The target, a helix-turn-helix (HTH) domain-containing protein from Natrialbaceae: MSDRTRDDETKQFNQEYTDDDFLKAIRECPVASTGEIADAVGCYRKTVLARLGKLEEQGEVGHKKVSGKAKVWYIDDG

The starting binder, an antibody Fv: VH: EVQLVQSGAEVKKPGASVKVSCKASGYNITRGSTHWVRQAPGQGLEWIGGINIFLDRTVYRRKFQGRVTMTADTSTSTVYMELSSLRSEDTAVYYCARISYDYDQTVWGQGTLVTVSS VL: DVQVTQSPSSLSASVGDRVTITCRSSQSVLDDYGVNVLSWYLHKPGKAPQLLIYEGSNRASGVPDRFSGSGSGTDFTLTISSLQPEDFATYYCMQDRYTPYTFGQGTKVEIK

Structure prediction before any mutation:
Amino acid sequence: MSDRTRDDETKQFNQEYTDDDFLKAIRECPVASTGEIADAVGCYRKTVLARLGKLEEQGEVGHKKVSGKAKVWYIDDG
Amino acid sequence: EVQLVQSGAEVKKPGASVKVSCKASGYNITRGSTHWVRQAPGQGLEWIGGINIFLDRTVYRRKFQGRVTMTADTSTSTVYMELSSLRSEDTAVYYCARISYDYDQTVWGQGTLVTVSS
Amino acid sequence: DVQVTQSPSSLSASVGDRVTITCRSSQSVLDDYGVNVLSWYLHKPGKAPQLLIYEGSNRASGVPDRFSGSGSGTDFTLTISSLQPEDFATYYCMQDRYTPYTFGQGTKVEIK
């Protein structure tokens, strides 16, 4: 049974981000850089790196380094 | 260039409502969040709440819950904050901000003075 | 709510002085991923706030290197190594690890 702290009729802050939130960001952001995904989801870059790193280990996403330290992410249907 | 341009100053009576607009340019408001912060005369900065259009999520500071509504019009790239049942202590400069987790994209609007007086 | 307390509330200083402002959070703002979720802002009357330091110690783009941030967890410091005329302003720390996001009460830096 979920423990809801607030009104189920509105989108309230008690909703946690999921793997699908990050996959959505990769699909919908024009570049899908780590920073762009962080801004879309509303979480820190280190959170993005940790969550997408896990998905990458599972074969669901990949990344490509662009100019030094920047990473761009993509969906890997392999 | 990322910019937030807010609507002009407003004078309101107690009990009225005010709706402040925040027009964004240089980025897509549906892929980020906008926050509202105010500063009453002689006071520090106070966070009111935020809206993330991408996740369809809105969060309000508890003291404003029930009196504040944050909405967006994606066709005009504009975010709104409406504060109802105004009191004299709501007199403040209201700022919108894109607080970026990539940090070099953090930008604030110029502020909107709302004066509540009888 | 997480309380954030700055010290001092105001100070008077001359151009060239070293200025130190402290910020204490009632709860740790160090998150599960090792990020200190604390920022420093500069604010002048009639202007929008300007981000100076993010994640406790990182300078924002375009911010001069005389500004530095240090600390972790609950205790943070902003240092201006050599105060310049444009640095007379009010400074705020802000935590955004927990909602509601909270600011310190501000530190006004005035010309002596």

Binder residues carry the prefix HC for the heavy chain or LC for the light chain, and residues without a prefix belong to the target. Numbering runs sequentially along each chain and follows no antibody scheme. None of these binders has been made or assayed, so every structure and binding effect is a prediction.

The site spans several short helical stretches and their neighbouring loops. HC F54 and HC L55, in CDR-H2, lie against a helical surface formed by D21, K24, A25, E28, A40 and V41. CDR-H3 gathers around D39 with hydrogen bonds and a salt bridge, and it covers the loop from G42 to Y44. The light chain meets Y44 and the following helix at K46, T47 and A50, while both chains touch F13. Each round applies one or two swaps to the parent, the best design up to that point.

Round 1 combines HC F54K in CDR-H2 with LC D31V in CDR-L1, and the modelled interaction gets much weaker. In the parent, HC F54 rests its ring against K24, A25, E28 and A40 and forms a backbone hydrogen bond to K24, whereas LC D31 has no stable contact. The variant has no reliable docked position. A charge replacing a ring beside two alanines is a plausible cause, but the two swaps cannot be separated.

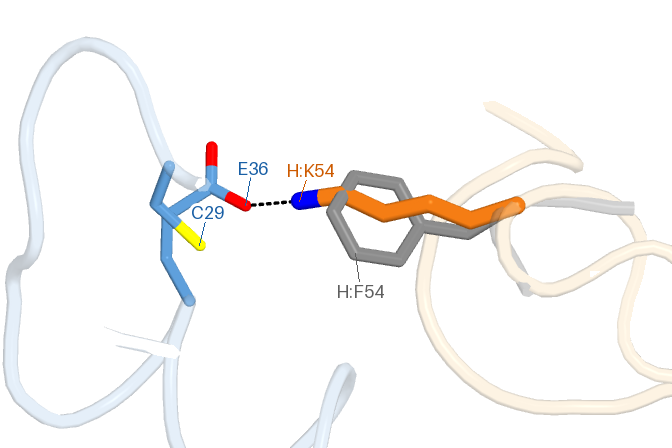
HC F54K with target C29 and E36, the old binder laid onto the new pose; in close-ups the old side chain is gray, the new one orange and the target's residues blue. Only one of the repeated predictions is pictured each time, with dashes for its possible hydrogen bonds; the text follows the consensus of the predictions, so the two can differ.

Round 2 pairs HC T58H with HC Y101M, leaving the modelled interaction about the same. HC Y101 in CDR-H3 covers A38, G42, C43 and Y44 and makes a backbone hydrogen bond to D39, while methionine keeps only C43 and Y44. The new CDR-H2 histidine grazes F13. The HC F54 hydrogen bond to K24 and the HC D102 salt bridge to R45 disappear, but HC R31 gains a salt bridge to E36, which may partly compensate. The parent is kept.

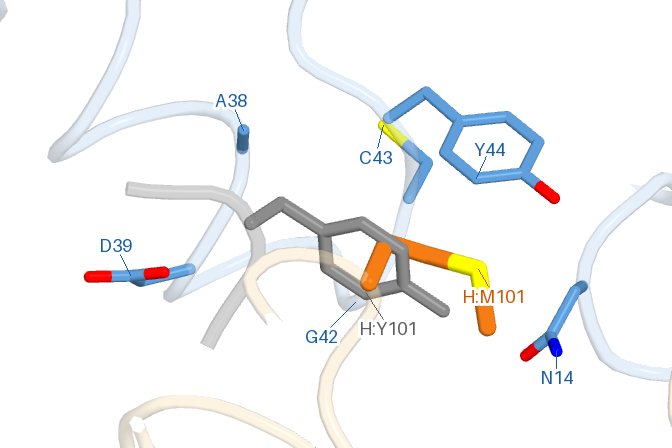
HC Y101M with target N14, A38, D39, G42, C43 and Y44.

In round 3, LC Y33L weakens the modelled interaction. Leucine at this CDR-L1 position touches T47 and A50, just as tyrosine does. Elsewhere, HC R31 gains the E36 salt bridge and HC F54 loses its hydrogen bond to K24. Both changes also occur in round 2 without a net penalty, so the contacts do not readily explain the loss.

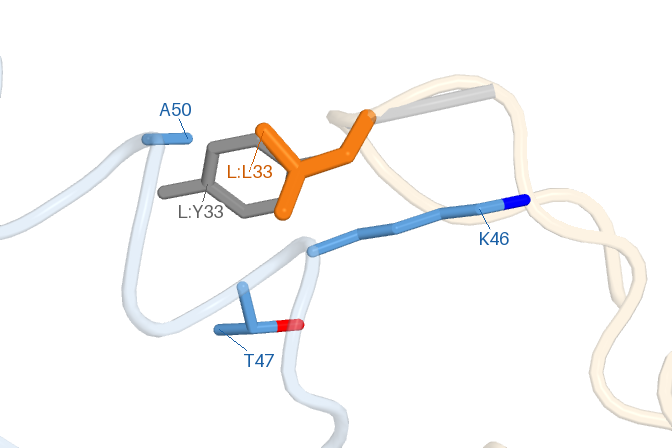
LC Y33L with target K46, T47 and A50, the old binder laid onto the new pose.

Round 4 tries HC D56S, and the modelled interaction holds steady. Neither aspartate nor serine keeps a contact with the target. A residue can sit in CDR-H2, directly between contacting positions, and still contribute little. The swap is not retained.

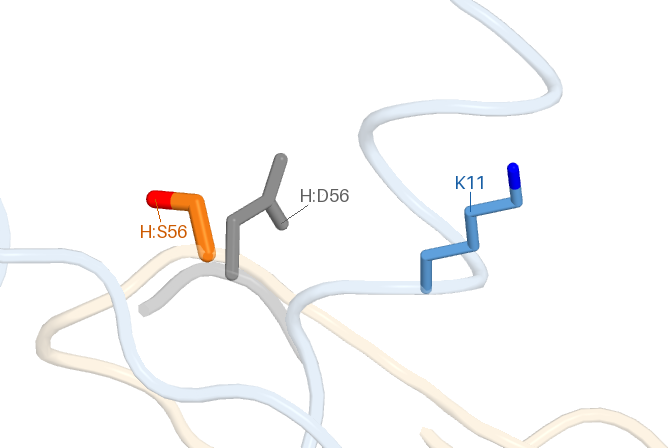
HC D56S with target K11.

With HC F54W in round 5, the modelled interaction gets weaker. Tryptophan preserves the backbone hydrogen bond and the packing against K24, A25 and A40, but it loses E28. Because this swap comes alone, it suggests that the larger double ring fits this helical surface less well than phenylalanine.

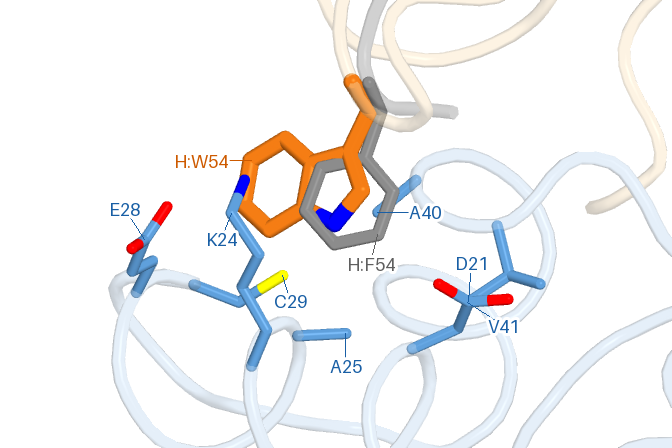
HC F54W with target D21, K24, A25, E28, C29, A40 and V41.

Round 6 makes the neighbouring swap HC L55F, and a much weaker modelled interaction results. Phenylalanine reaches the same partners as leucine, D21 and V41, but the binder shifts on the target and HC F54 loses its hydrogen bond to K24. The rigid ring probably cannot occupy leucine's space without displacing its surroundings.

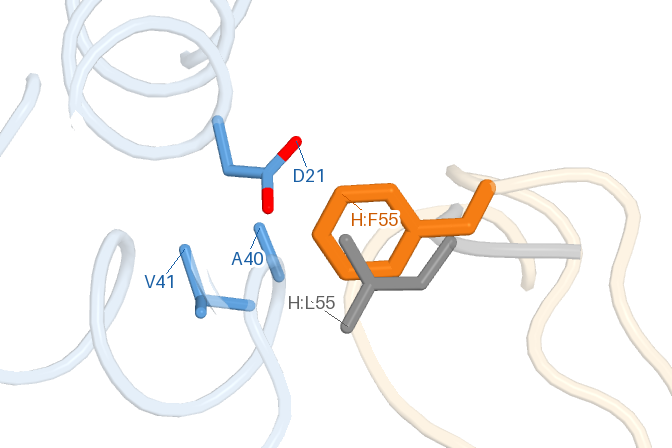
HC L55F with target D21, A40 and V41.

LC Y33E and LC G34Y come together in round 7 and make the modelled interaction weaker. Glutamate still lies against T47 and A50, but the new tyrosine loses the glycine's faint contact with K46. HC R31 pairs with E36 and HC Y103 meets R45, while the HC F54 hydrogen bond to K24 is lost. The cost could come from placing a charge against threonine and alanine or from removing a flexible glycine from CDR-L1.

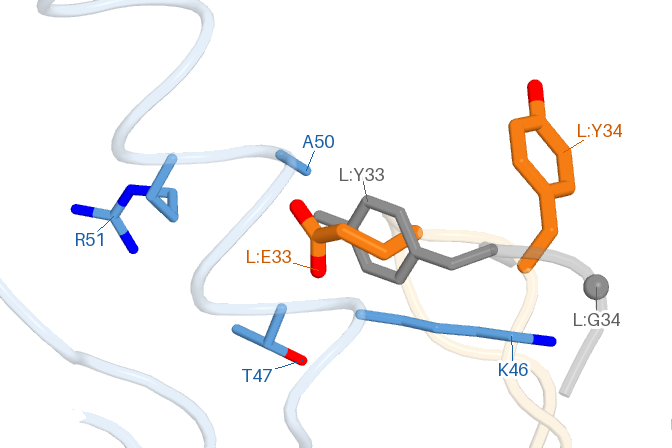
LC Y33E and LC G34Y with target K46, T47, A50 and R51.

Round 8 introduces HC F54R and HC S100M, and the modelled interaction weakens sharply. No dependable arrangement of the complex emerges, so only the parent's contacts can guide an explanation. Arginine puts a charge where the HC F54 ring lies, as lysine does in round 1. Methionine lacks the hydroxyl that lets HC S100 in CDR-H3 hydrogen-bond to D39. Either swap could be damaging.

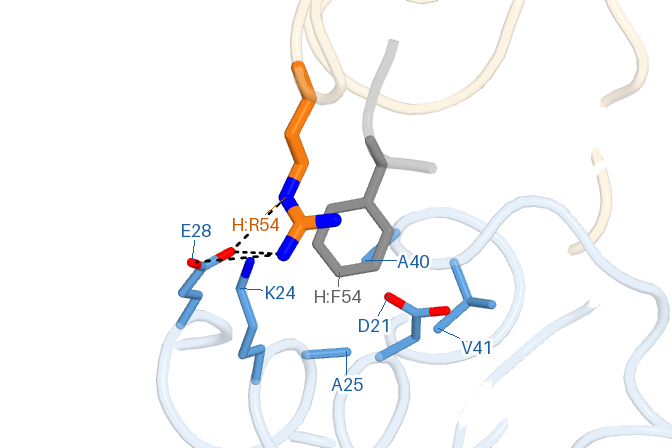
HC F54R with target D21, K24, A25, E28, A40 and V41.

In round 9, HC R31Y and HC N52V leave the modelled interaction essentially unchanged. In CDR-H1, HC R31 rests only on P30, whereas tyrosine covers C29, P30 and A40 and hydrogen-bonds to the E28 backbone. In CDR-H2, HC N52 hydrogen-bonds to the backbone of A40 and V41, which valine merely brushes. A gain at one position may cancel a loss at the other, and neither swap is kept.

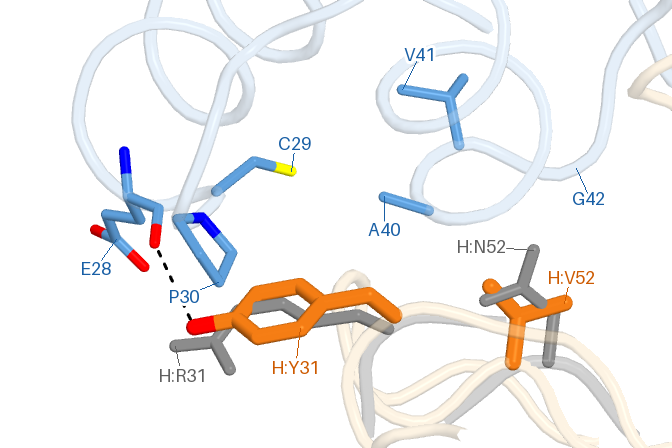
HC R31Y and HC N52V with target E28, C29, P30, A40, V41 and G42.

Round 10 combines HC F54Y with LC Y33F, and the modelled interaction becomes far weaker. One swap adds a hydroxyl to the ring facing K24, A25, E28 and A40, and the other removes one from the ring facing T47 and A50. The variant cannot be placed with confidence. Extra length and polarity at HC position 54 would fit the earlier losses there, although the light-chain swap may share the blame.

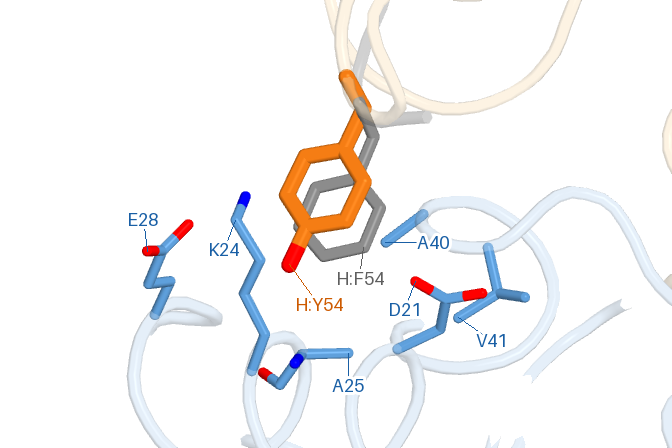
HC F54Y with target D21, K24, A25, E28, A40 and V41.

HC R31N, in round 11, makes no appreciable difference to the modelled interaction. Asparagine gives up P30 and instead lies against A40, hydrogen-bonding to its backbone. This looks like an even trade, and it implies that the arginine's charge is dispensable. The parent stays.

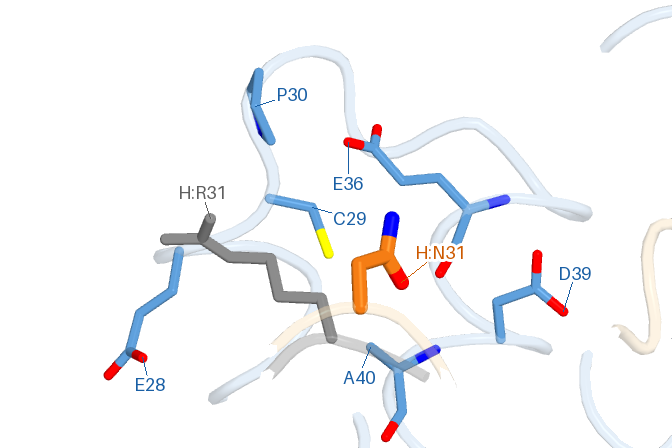
HC R31N with target E28, C29, P30, E36, D39 and A40.

Round 12 tests LC Y33Q, and the modelled interaction remains level. Glutamine keeps T47 and A50 and adds K46. Elsewhere, HC H35 meets F13 and LC D96 forms a backbone hydrogen bond to N14. An aromatic ring therefore seems unnecessary here. Tyrosine and glutamine share an uncharged polar tip that leucine lacks, which may be what the position prefers. The starting design is still the parent.

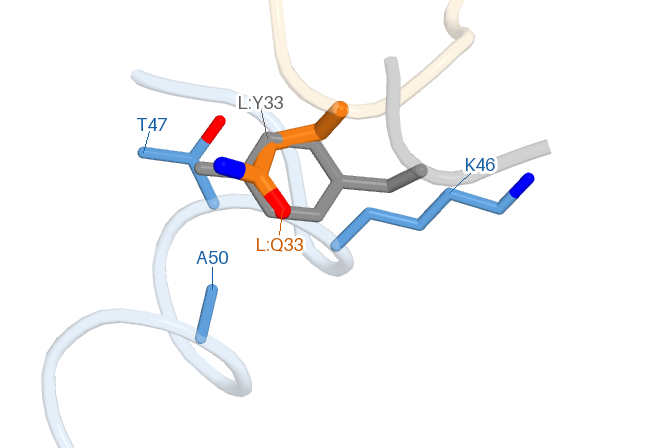
LC Y33Q with target K46, T47 and A50.

Round 13 pairs HC R31F with HC F54L, and the modelled interaction gets stronger. Where arginine touches only P30, HC F31 spreads across E28, C29, P30 and A40. HC L54 keeps the old ring's packing partners, K24, A25, E28 and A40, though not its hydrogen bond. The binder shifts, and HC H35 comes against F13. Broader coverage by CDR-H1 and a more compact nonpolar residue in CDR-H2 may both help, but neither can be credited alone. Both swaps pass into the new parent.

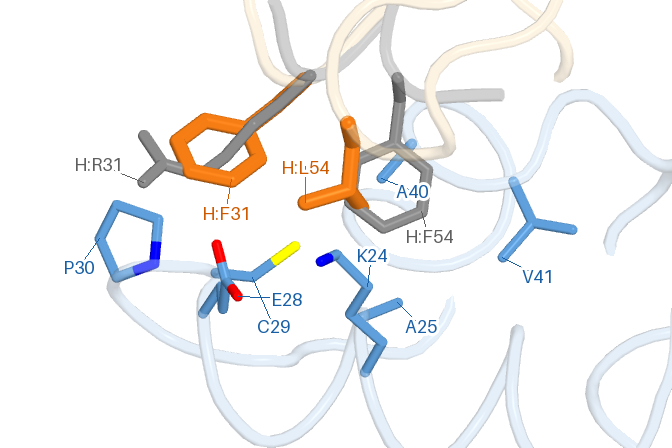
HC F54L and HC R31F with target K24, A25, E28, C29, P30, A40 and V41.

In round 14, LC T99G leaves the modelled interaction comparable to that of the new parent. The CDR-L3 threonine lies against F13, whereas glycine only skims N14. HC N52 also loses contact with F13, while LC Y33 picks up R51. These F13 contacts appear to be minor or easily offset. The swap is set aside.

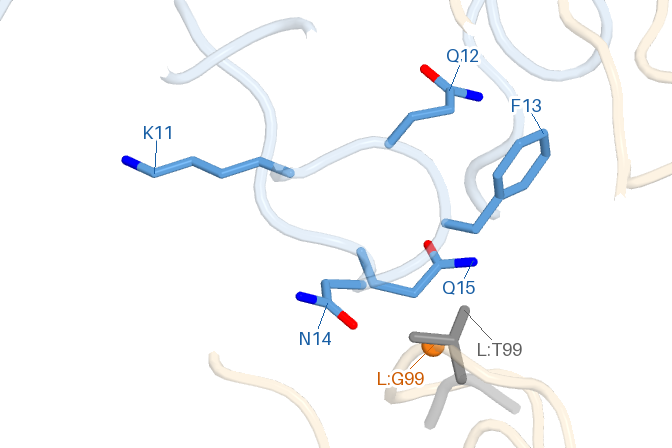
LC T99G with target K11, Q12, F13, N14 and Q15.

Round 15 brings HC I51V and LC Y98H, with no clear change in the modelled interaction. Shortening the CDR-H2 isoleucine removes a glancing contact with F13, and the CDR-L3 histidine makes an equally faint one with Q15 where tyrosine has none. LC Y33 gains contact with R51 and a backbone hydrogen bond to K46, and LC D96 gains one to N14. Added contacts evidently need not improve the prediction, and the parent stands.

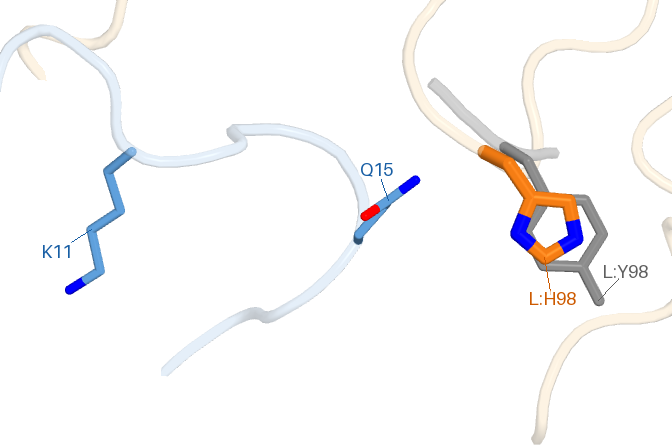
LC Y98H with target K11 and Q15.

With HC F31R and HC R57D in round 16, the modelled interaction gets weaker. The restored arginine touches E28, C29 and P30 and forms a salt bridge to E28, but it misses A40. In CDR-H2, aspartate gives up the parent's salt bridge between HC R57 and D21, pairing with R6 and touching F13 instead. The new charge pairs apparently do not repay what is removed, though the loss cannot be assigned to either swap.

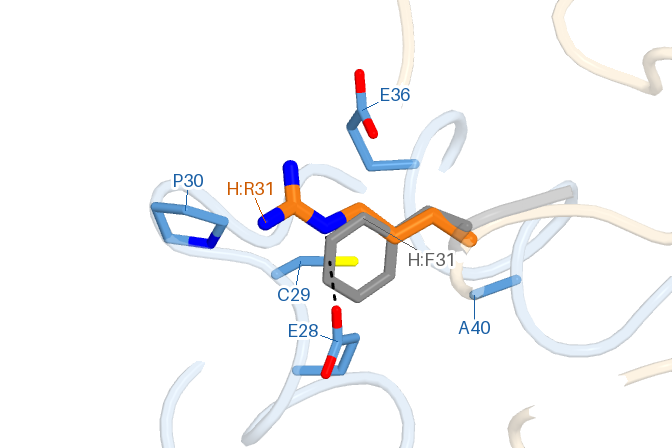
HC F31R with target E28, C29, P30, E36 and A40.

Round 17 applies HC G32Y, which strengthens the modelled interaction. Glycine in this CDR-H1 position scarcely reaches D39 and A40, whereas tyrosine packs against D39. HC F31 gains a backbone-to-backbone hydrogen bond with A40, and LC Y33 gains K46. In exchange, HC F31 and HC L54 stop packing against A40, and HC R98 loses its salt bridge to D39. The ring probably fills space that glycine leaves open, to an extent that outweighs these losses. This variant becomes the parent.

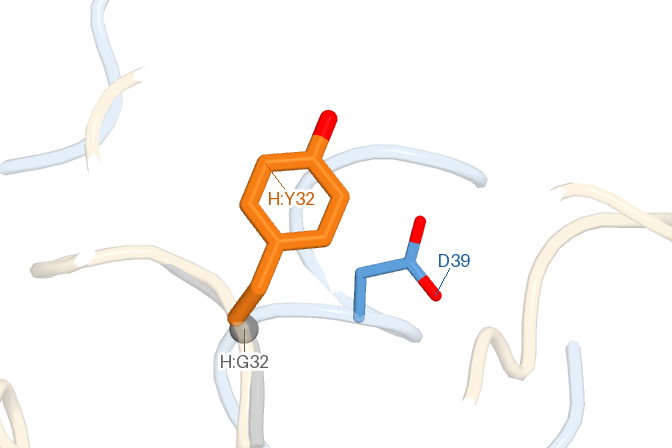
HC G32Y with target D39.

In round 18, LC V37T makes the modelled interaction stronger. Threonine has nearly the shape of valine, with a hydroxyl in place of one methyl, and both rest against Y44 from CDR-L1. LC D96 now packs against Y44 as well as hydrogen-bonding to it. A more polar neighbour may suit that pairing, though the contacts explain the gain only in part. The swap is kept.

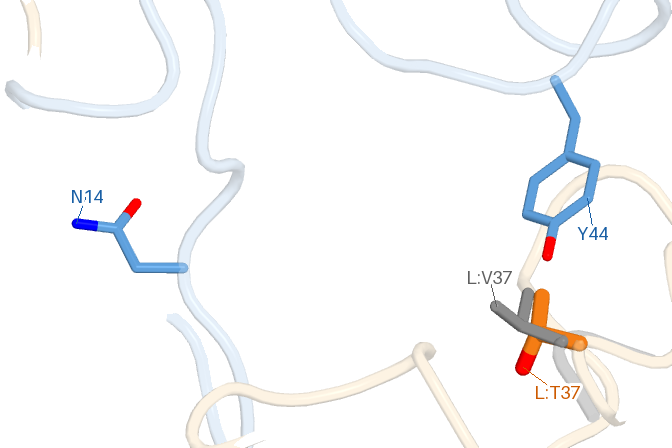
LC V37T with target N14 and Y44.

The best design overall carries HC R31F, HC G32Y, HC F54L and LC V37T. Its modelled interaction is much stronger than that of the starting binder, and its interface is predicted with confidence.

Its sequence: VH: EVQLVQSGAEVKKPGASVKVSCKASGYNITFYSTHWVRQAPGQGLEWIGGINILLDRTVYRRKFQGRVTMTADTSTSTVYMELSSLRSEDTAVYYCARISYDYDQTVWGQGTLVTVSS VL: DVQVTQSPSSLSASVGDRVTITCRSSQSVLDDYGVNTLSWYLHKPGKAPQLLIYEGSNRASGVPDRFSGSGSGTDFTLTISSLQPEDFATYYCMQDRYTPYTFGQGTKVEIK

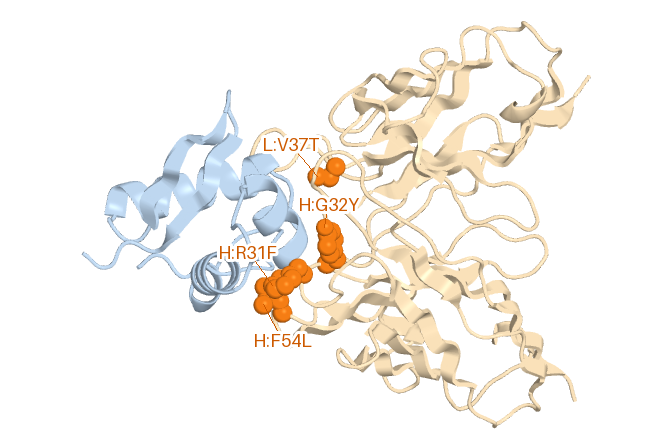
The whole final complex, with the target pale blue, the binder pale orange and the side chains that differ from the start as orange spheres.

Against this target, the predictions favor aromatic residues in CDR-H1 beside compact nonpolar ones in CDR-H2. Phenylalanine at HC 31 covers E28, C29 and P30, and tyrosine at HC 32 lies against D39. Leucines at HC 54 and HC 55 fit the helical surface of D21, K24, A25, E28 and V41, although the benefits of HC F31 and HC L54 are seen only as a pair. The best model also keeps a polar network: HC N52 bonds to the A40 backbone, HC R57 pairs with D21, and HC S100, HC Y101 and HC D102 hydrogen-bond to D39, with HC D102 also pairing with R45.

On the light-chain side, the predictions favor surrounding Y44 with a small polar threonine at LC 37 and a hydrogen-bonding aspartate at LC 96, alongside the ring of HC Y101. At LC 33, tyrosine or glutamine suits the helix at K46, T47 and A50 better than leucine does, while HC 56 and LC 99 tolerate the swaps tried. The predictions argue against extra bulk at HC 54 and HC 55 and, on the less direct evidence of paired swaps, against a positive charge or a hydroxyl at HC 54.